The target is MLP-like protein 328 (MLP328) from Arabidopsis thaliana.

Target sequence (residues named without a prefix): MATSGTYVTEVPLKGSAEKHYKRWRSENHLFPDAIGHHIQGVTIHDGEWDSHGAIKIWNYTCDGKPEVFKERREIDDENMAVTFRGLEGHVMEQLKVYDVIFQFIQKSPDDIICKITMIWEKQNDDMPEPSNYMKFVKSLAADMDDHVLKA

Starting antibody Fv (heavy chain H:, light chain L:, each numbered sequentially): VH: EVQLVQSGAEVKKPGSSVKVSCKASGGTFSSYAIGWVRQAPGQGLEWMGGIIPIFGTADYAQKFQGRVTITADESTTTAYMELSGLTSDDTAVYYCARDYGWSRYGMDVWGQGTTVTVSS VL: EIVLTQSPDFQSVTPKEKVTITCRASQSIGSSLHWYQQKPDQPPKLLIKYASQSFSGVPSRFSGSGSGTDFTLTINGLEAEDAGTYYCHQSSSLPYTFGPGTKVDIK

Computed backbone of the complex, before any changes:
Amino acid sequence: MATSGTYVTEVPLKGSAEKHYKRWRSENHLFPDAIGHHIQGVTIHDGEWDSHGAIKIWNYTCDGKPEVFKERREIDDENMAVTFRGLEGHVMEQLKVYDVIFQFIQKSPDDIICKITMIWEKQNDDMPEPSNYMKFVKSLAADMDDHVLKA
Amino acid sequence: EVQLVQSGAEVKKPGSSVKVSCKASGGTFSSYAIGWVRQAPGQGLEWMGGIIPIFGTADYAQKFQGRVTITADESTTTAYMELSGLTSDDTAVYYCARDYGWSRYGMDVWGQGTTVTVSS
Amino acid sequence: EIVLTQSPDFQSVTPKEKVTITCRASQSIGSSLHWYQQKPDQPPKLLIKYASQSFSGVPSRFSGSGSGTDFTLTINGLEAEDAGTYYCHQSSSLPYTFGPGTKVDIK
């Protein structure tokens, strides 16, 4: 069992990469309305909804368990990528490093890929690998697809 | 069912400190935010700060930064708010409240309130 | 810090009439706006969560609407027991903030 690693997956989505990117980059306040069974709340701890370096707190349900997570985001507009760097939360009791990168790539006029990269390190060797969290974030991207307006 | 029970009323002198407790029963203490809200006589509600017990750190409104300390003890399911450097302007009822479901559900459970009177 | 304003500050209303209270946020808060009722010498009680969702046990005469920066609490058919002060509260960003309150009295 690896003590650190990187998971990478691609989620096929529809519509505009720019609109999907904007949702994840700047419009997290819309998540509870769009995918409320996954995300029950998002609150700005520091900064603004669209600020590089902003800190946000997420209330979510993963595997039927309500959890809370604090992250600092990094914005890469050139690559349409946003990184959520784990600071605190239930996931940080399992992992000492938990960074999730969402990148939106336009493949054709109506088809895009959300490339999800998860960089992780366990708190100790007894902790499980974060495959459940990768499954969770894949579901967020897939389920958000229906709620993003097409360009 | 979650209930929040606060410590009793206090009379304090200017310059002293007060520490109010908020005992939670029912529910999962580590997953909820506990906020502190005060209300001066005849005035509105004022958010002072709050804590999510699993984070171990509190967040404060700017007005109270440096004078308030909010803590939580998971073993006793009790949150505390300590306010220092008291003046007569701090005479108020102090409430604790649970923010279940955070940002989506509001403060759905409130303590009974603790009256703090600061008199010279 | 997000500033909430409420209008009106005070309202004296004949029973059975409609009460409308507005709350305006200094920046967009989506639907993260909640309404509380407070009666004298009591803690606040949650009425409406997430702009428009009625909290458990709240009479159907209470409703909420709005999103973004403009929100409304409506009491459709005021009852004597509804006298009190009504507060809006945002949970979109820390620090949390409350509106200044709207006092509702019975004529």

All structures and binding effects here are computed predictions that experiments have yet to confirm.

## Variant 1

Q: H: positions stay fixed while L:Y50W + L:S93M is tried. L:Tyr50 lies against Asp33 and hydrogen-bonds to it, and L:Ser93 grazes Thr43 and Ile44. What happens?

A: The variant scores about level with the starting design, which remains the template. Neither new side chain can be placed reliably, so contacts cannot explain the tie.

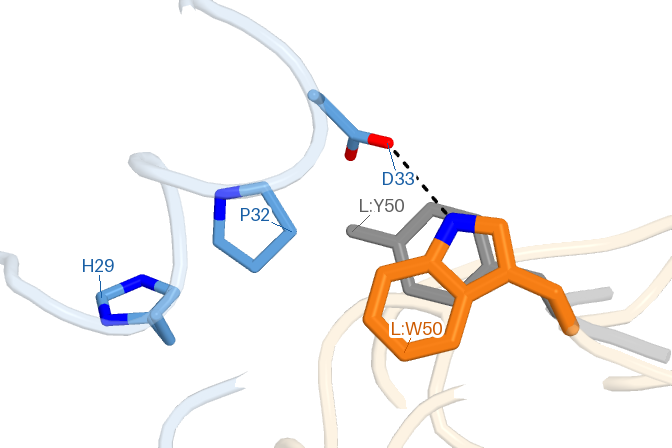
L:Y50W near His29, Pro32 and Asp33, with the old side chain gray, the new one orange and target residues blue. Dashes in these pictures mark polar contacts in a single prediction; a bond that most other predictions lack is treated as absent in the text.

## Variant 2

Q: H:Gly101 brushes Asn59, while H:Gly106 and L:Ser32 have no consistent contact with the target. What does H:G101W + H:G106A + L:S32Y do?

A: The modelled interaction gets weaker, and the edits are dropped. The pose is uncertain, and no single edit can be blamed.

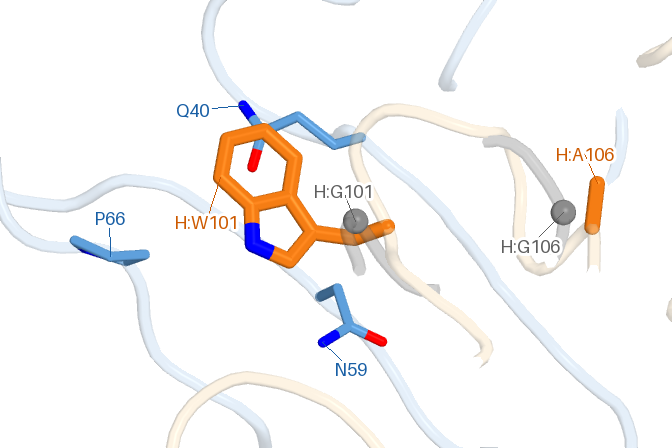
H:G101W + H:G106A with Gln40, Asn59 and Pro66.

## Variant 3

Q: H:Trp102 rests on Ile57 and Asn59, while L:Ser32 lacks a steady partner. How does H:W102G + L:S32Y fare?

A: It scores above the template and replaces it. L:Tyr32 lies against His29 and Trp49 and hydrogen-bonds to the His29 backbone. H:Gly102 only skims Gly41, Thr43 and Asn59, and L:Ser91 loses its backbone bond to Thr43. The new aromatic contacts may outweigh the losses, or glycine may relax CDR-H3; the two effects are not separated.

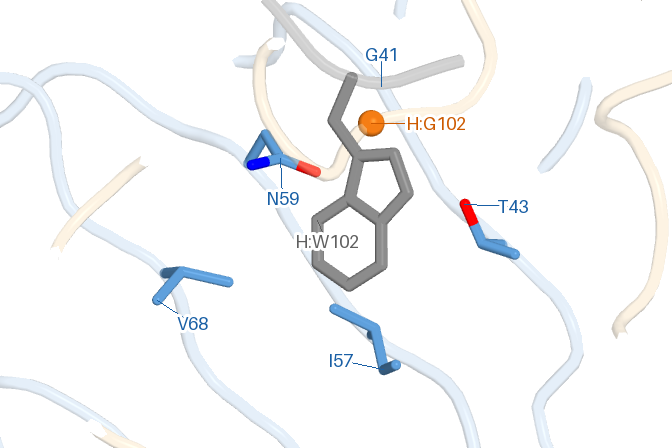
H:W102G with Gly41, Thr43, Ile57 and Asn59.

## Variant 4

Q: What about H:G101W + H:G102Y + H:R104T + H:M107F? Both glycines graze Asn59, and H:Gly102 also skims Gly41 and Thr43. H:Arg104 contacts Pro32 and Gln40 and hydrogen-bonds to the Pro32 backbone. H:Met107 has no steady target contact.

A: This variant scores far below the template and is discarded. No dependable pose emerges. Crowding in CDR-H3 and loss of the arginine's contacts are both possible causes.

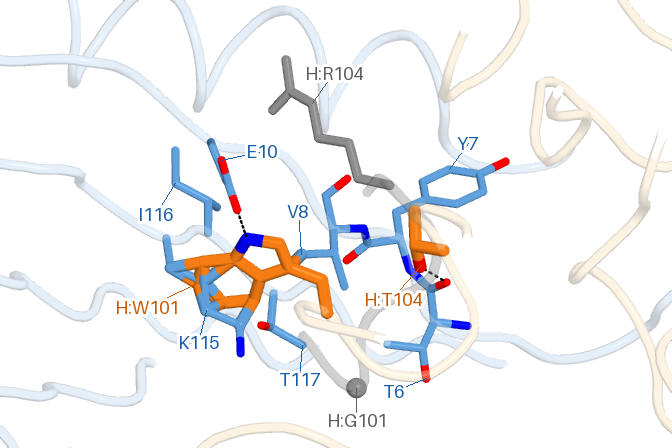
H:R104T + H:G101W, with the template overlaid on the variant's pose, near Tyr7, Val8, Glu10 and Lys115.

## Variant 5

Q: H:Gly101 brushes Asn59, H:Ser103 hydrogen-bonds to the Val42 backbone, and H:Arg104 holds Pro32 and Gln40. What follows from H:G101Y + H:S103W + H:R104P?

A: The modelled interaction hardly changes, so the template stays. H:Tyr101 meets Ile57, and its backbone bonds to Asn59. H:Trp103 lies on Gln40, Asn59 and Pro66, also bonding to Asn59. However, H:Pro104 scarcely reaches Gln40, L:Tyr32 lets go of His29, and H:Glu74 nears the like-charged Glu93. Gains and losses plausibly cancel.

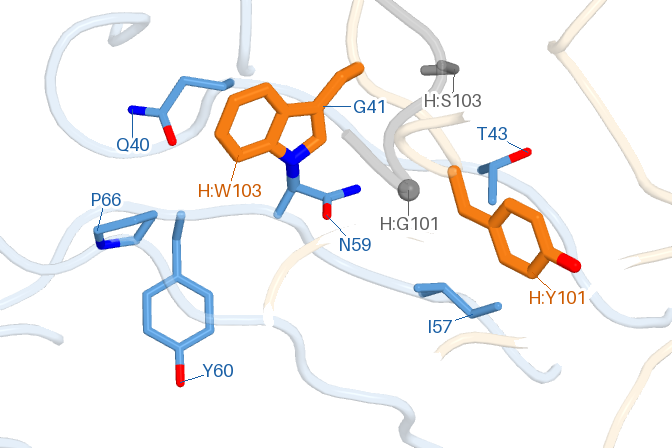
H:S103W + H:G101Y with Gln40, Ile57, Asn59 and Pro66.

## Variant 6

Q: H:Gly101 and H:Gly102 lightly touch the strands around Asn59. What does H:G101W + H:G102Y do without other edits?

A: The modelled interaction gets much weaker, and the template is kept. The pair is therefore harmful even with H:Arg104 intact. With no reliable pose, one can only infer that two adjacent large rings crowd the loop or prevent a bend that glycine allows.

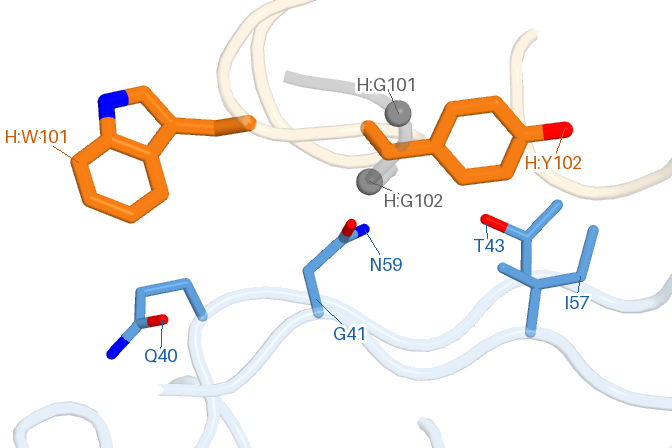
H:G102Y + H:G101W with Gln40, Gly41, Thr43, Ile57 and Asn59.

## Variant 7

Q: H:Ser30 grazes His90, H:Gly101 brushes Asn59, and H:Ser103 bonds to the Val42 backbone. Where does H:S30R + H:G101Y + H:S103W land?

A: It scores roughly even with the template and is not adopted. H:Arg30 forms a salt bridge with Glu93, as does H:Arg104 with Asp33. H:Tyr101 meets Ile57, and H:Trp103 lies on Gln40 and Asn59. Meanwhile H:Arg104 and H:Tyr105 leave Gln40, and L:Tyr32 loses its bond to His29. The tryptophan may largely be taking over contacts its neighbours already supplied.

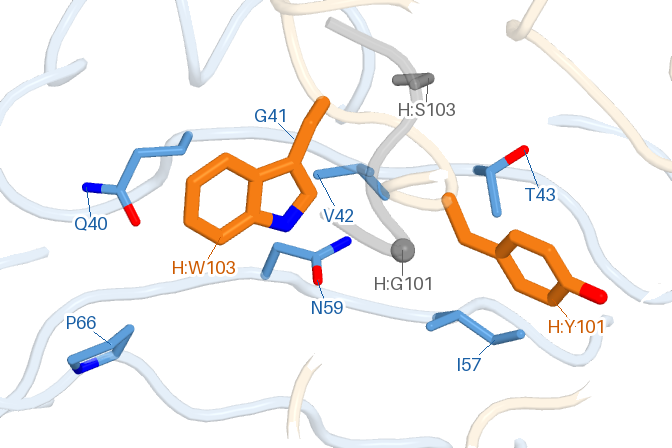
H:S103W + H:G101Y with Gln40, Val42, Ile57 and Asn59.

## Variant 8

Q: H:Ser30, H:Gly101 and L:Ser93 make only glancing contact with His90, Asn59 and Ile44, respectively. How does H:S30R + H:G101Y + L:S93R compare?

A: It scores far above the template and takes its place. L:Arg93 lies along Ile44, forms a salt bridge with Glu48 and hydrogen-bonds to the Gly47 backbone, while its own backbone bonds to Thr43. H:Arg30 pairs with Glu93, and H:Tyr101 rests on Ile57. Further hydrogen bonds reach Val42, Pro66 and Glu88.

Arginine's long, positively charged side chain likely suits these acidic spots, which serine cannot reach. Comparison with variant 7 points toward L:S93R, but H:S103W is also absent here, so the credit is uncertain.

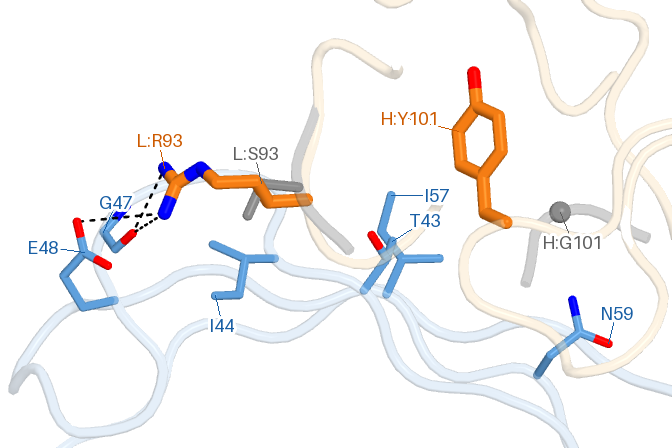
L:S93R + H:G101Y with Ile44, Gly47, Glu48 and Ile57.

## Variant 9

Q: H:Gly50 and H:Asp99 have no steady target contact, and H:Ser103 now just skims Gln40 and Gly41. What comes of H:G50W + H:D99Y + H:S103W?

A: The modelled interaction gets stronger, and all three edits carry forward. H:Trp103 spreads across Gly41, Thr43, Ile57, Trp58, Asn59 and Val68, while H:Tyr101 shifts from Ile57 to Gln40 and Pro66. H:Trp50 grazes Thr43 and Ile57, and H:Tyr99 finds no lasting target partner.

H:Trp103 sits differently than in variants 5 and 7, suggesting that its broad ring pays off when its surroundings let it cover the strands. The accompanying edits may help position it.

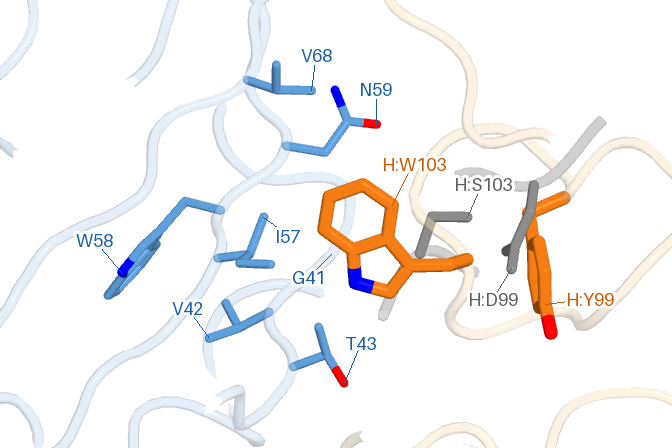
H:S103W + H:D99Y with Thr43, Ile57, Trp58, Asn59 and Val68.

## Variant 10

Q: H:Trp50 lightly touches Thr43 and Ile57, while L:Tyr96 presses against Thr43 and hydrogen-bonds to it. What is the effect of H:W50H + L:Y96M?

A: The variant scores far below the template, which stands. Its pose is unresolved. Methionine lacks tyrosine's hydroxyl and histidine fills less space than tryptophan, so either edit could undermine the fit around Thr43.

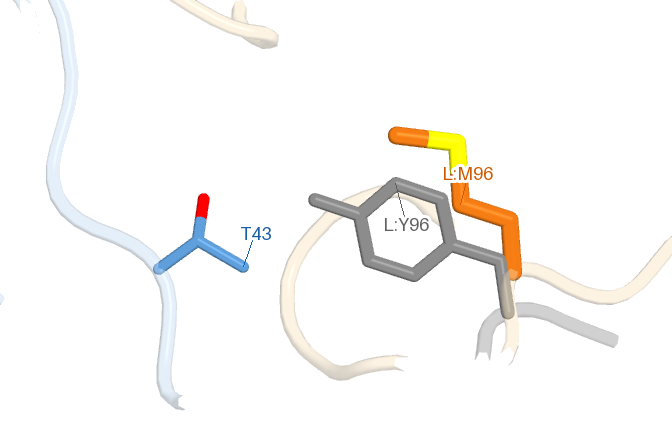
L:Y96M beside Thr43.

## Variant 11

Q: H:Arg104 now touches Pro32 and forms a salt bridge with Asp33, while L:Ser31 has no consistent target contact. How does H:R104S + L:S31R turn out?

A: The modelled interaction gets stronger, making this the template. L:Arg31 takes over the salt bridge, and H:Ser104 still contacts Pro32. Supplying the charge from CDR-L1 may give better geometry or ease crowding in CDR-H3, though the similar contacts leave the reason open.

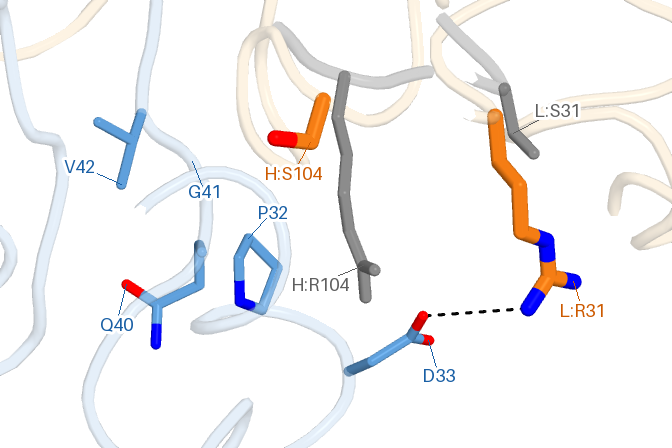
H:R104S + L:S31R with Pro32, Asp33 and Gln40.

## Variant 12

Q: H:Ile52 sits against Val68. What happens with H:I52L?

A: It probably scores below the template, so isoleucine stays. H:Leu52 only grazes Ile57 and Val68, and H:Phe55 loses contact with Phe69. Leucine is the same size but branches farther from the backbone, which may fit this hydrophobic patch less snugly.

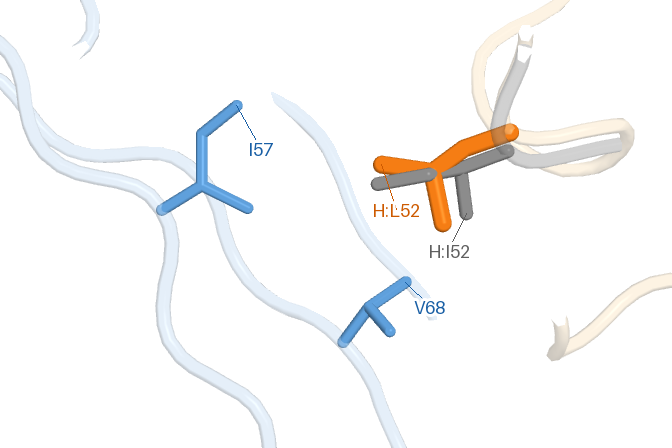
H:I52L with Ile57 and Val68.

## Variant 13

Q: L:Arg31 forms a salt bridge with Asp33. What does L:R31K change?

A: The two designs score about the same, and arginine is retained. L:Lys31 lies against Asp33 and preserves the bridge, suggesting that positive charge matters more than its carrier. Elsewhere, a hydrogen bond to Asn59 appears, while H:Ile52 slips off Val68 and L:Tyr32 off His29.

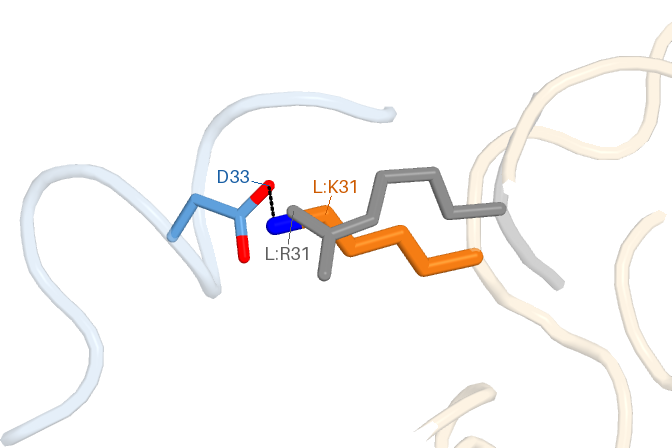
L:R31K beside Asp33.

## Variant 14

Q: Neither H:Tyr100 nor L:Gly30 steadily touches the target. How does H:Y100S + L:G30S fare?

A: The modelled interaction is essentially unchanged, and the template stays. H:Ser100 finds no steady partner, L:Ser30 brushes His29, and the H:Tyr101 backbone gains a bond to Asn59. Both edited positions appear peripheral to the interface.

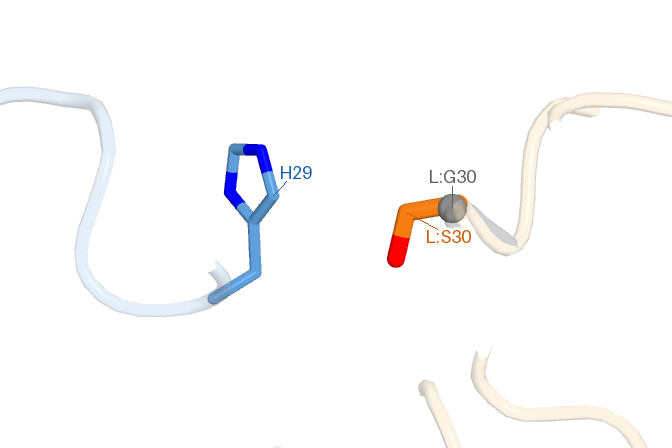
L:G30S beside His29.

## The resulting design

Variant 11 is the best overall and scores far above the start. It carries H:S30R + H:G50W + H:D99Y + H:G101Y + H:W102G + H:S103W + H:R104S + L:S31R + L:S32Y + L:S93R.

Final sequence: VH: EVQLVQSGAEVKKPGSSVKVSCKASGGTFRSYAIGWVRQAPGQGLEWMGWIIPIFGTADYAQKFQGRVTITADESTTTAYMELSGLTSDDTAVYYCARYYYGWSYGMDVWGQGTTVTVSS VL: EIVLTQSPDFQSVTPKEKVTITCRASQSIGRYLHWYQQKPDQPPKLLIKYASQSFSGVPSRFSGSGSGTDFTLTINGLEAEDAGTYYCHQSSRLPYTFGPGTKVDIK

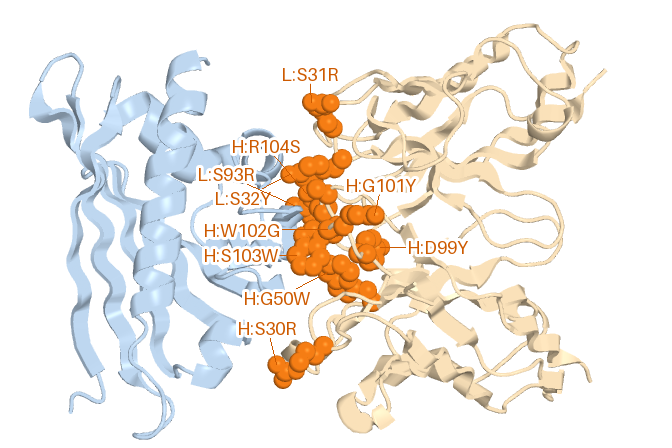
The final complex, with the target pale blue, the binder pale orange and side chains that differ from the start as orange spheres.

## What the target wants

The predictions favor positive side chains facing the target's acids: H:Arg30 at Glu93, L:Arg93 at Glu48, and L:Arg31 or L:Lys31 at Asp33. Across the strands, they favor well-fitted hydrophobic groups, with H:Trp103, H:Phe55 and H:Ile52 covering the patch around Ile57 and Val68. Tyrosines combine packing with hydrogen bonds: L:Tyr32 at His29, L:Tyr50 at Asp33 and L:Tyr96 at Thr43. The CDR-L3 backbone adds bonds to Thr43 and Ile44. Every gain comes from combined edits, so individual contributions remain inferences.

The predictions argue against H:Trp101 alongside H:Tyr102, against H:W50H + L:Y96M, and probably against H:Leu52. Extra bulk or extra contacts do not by themselves ensure stronger predicted binding: a large ring seems most useful where the surrounding loops can accommodate it.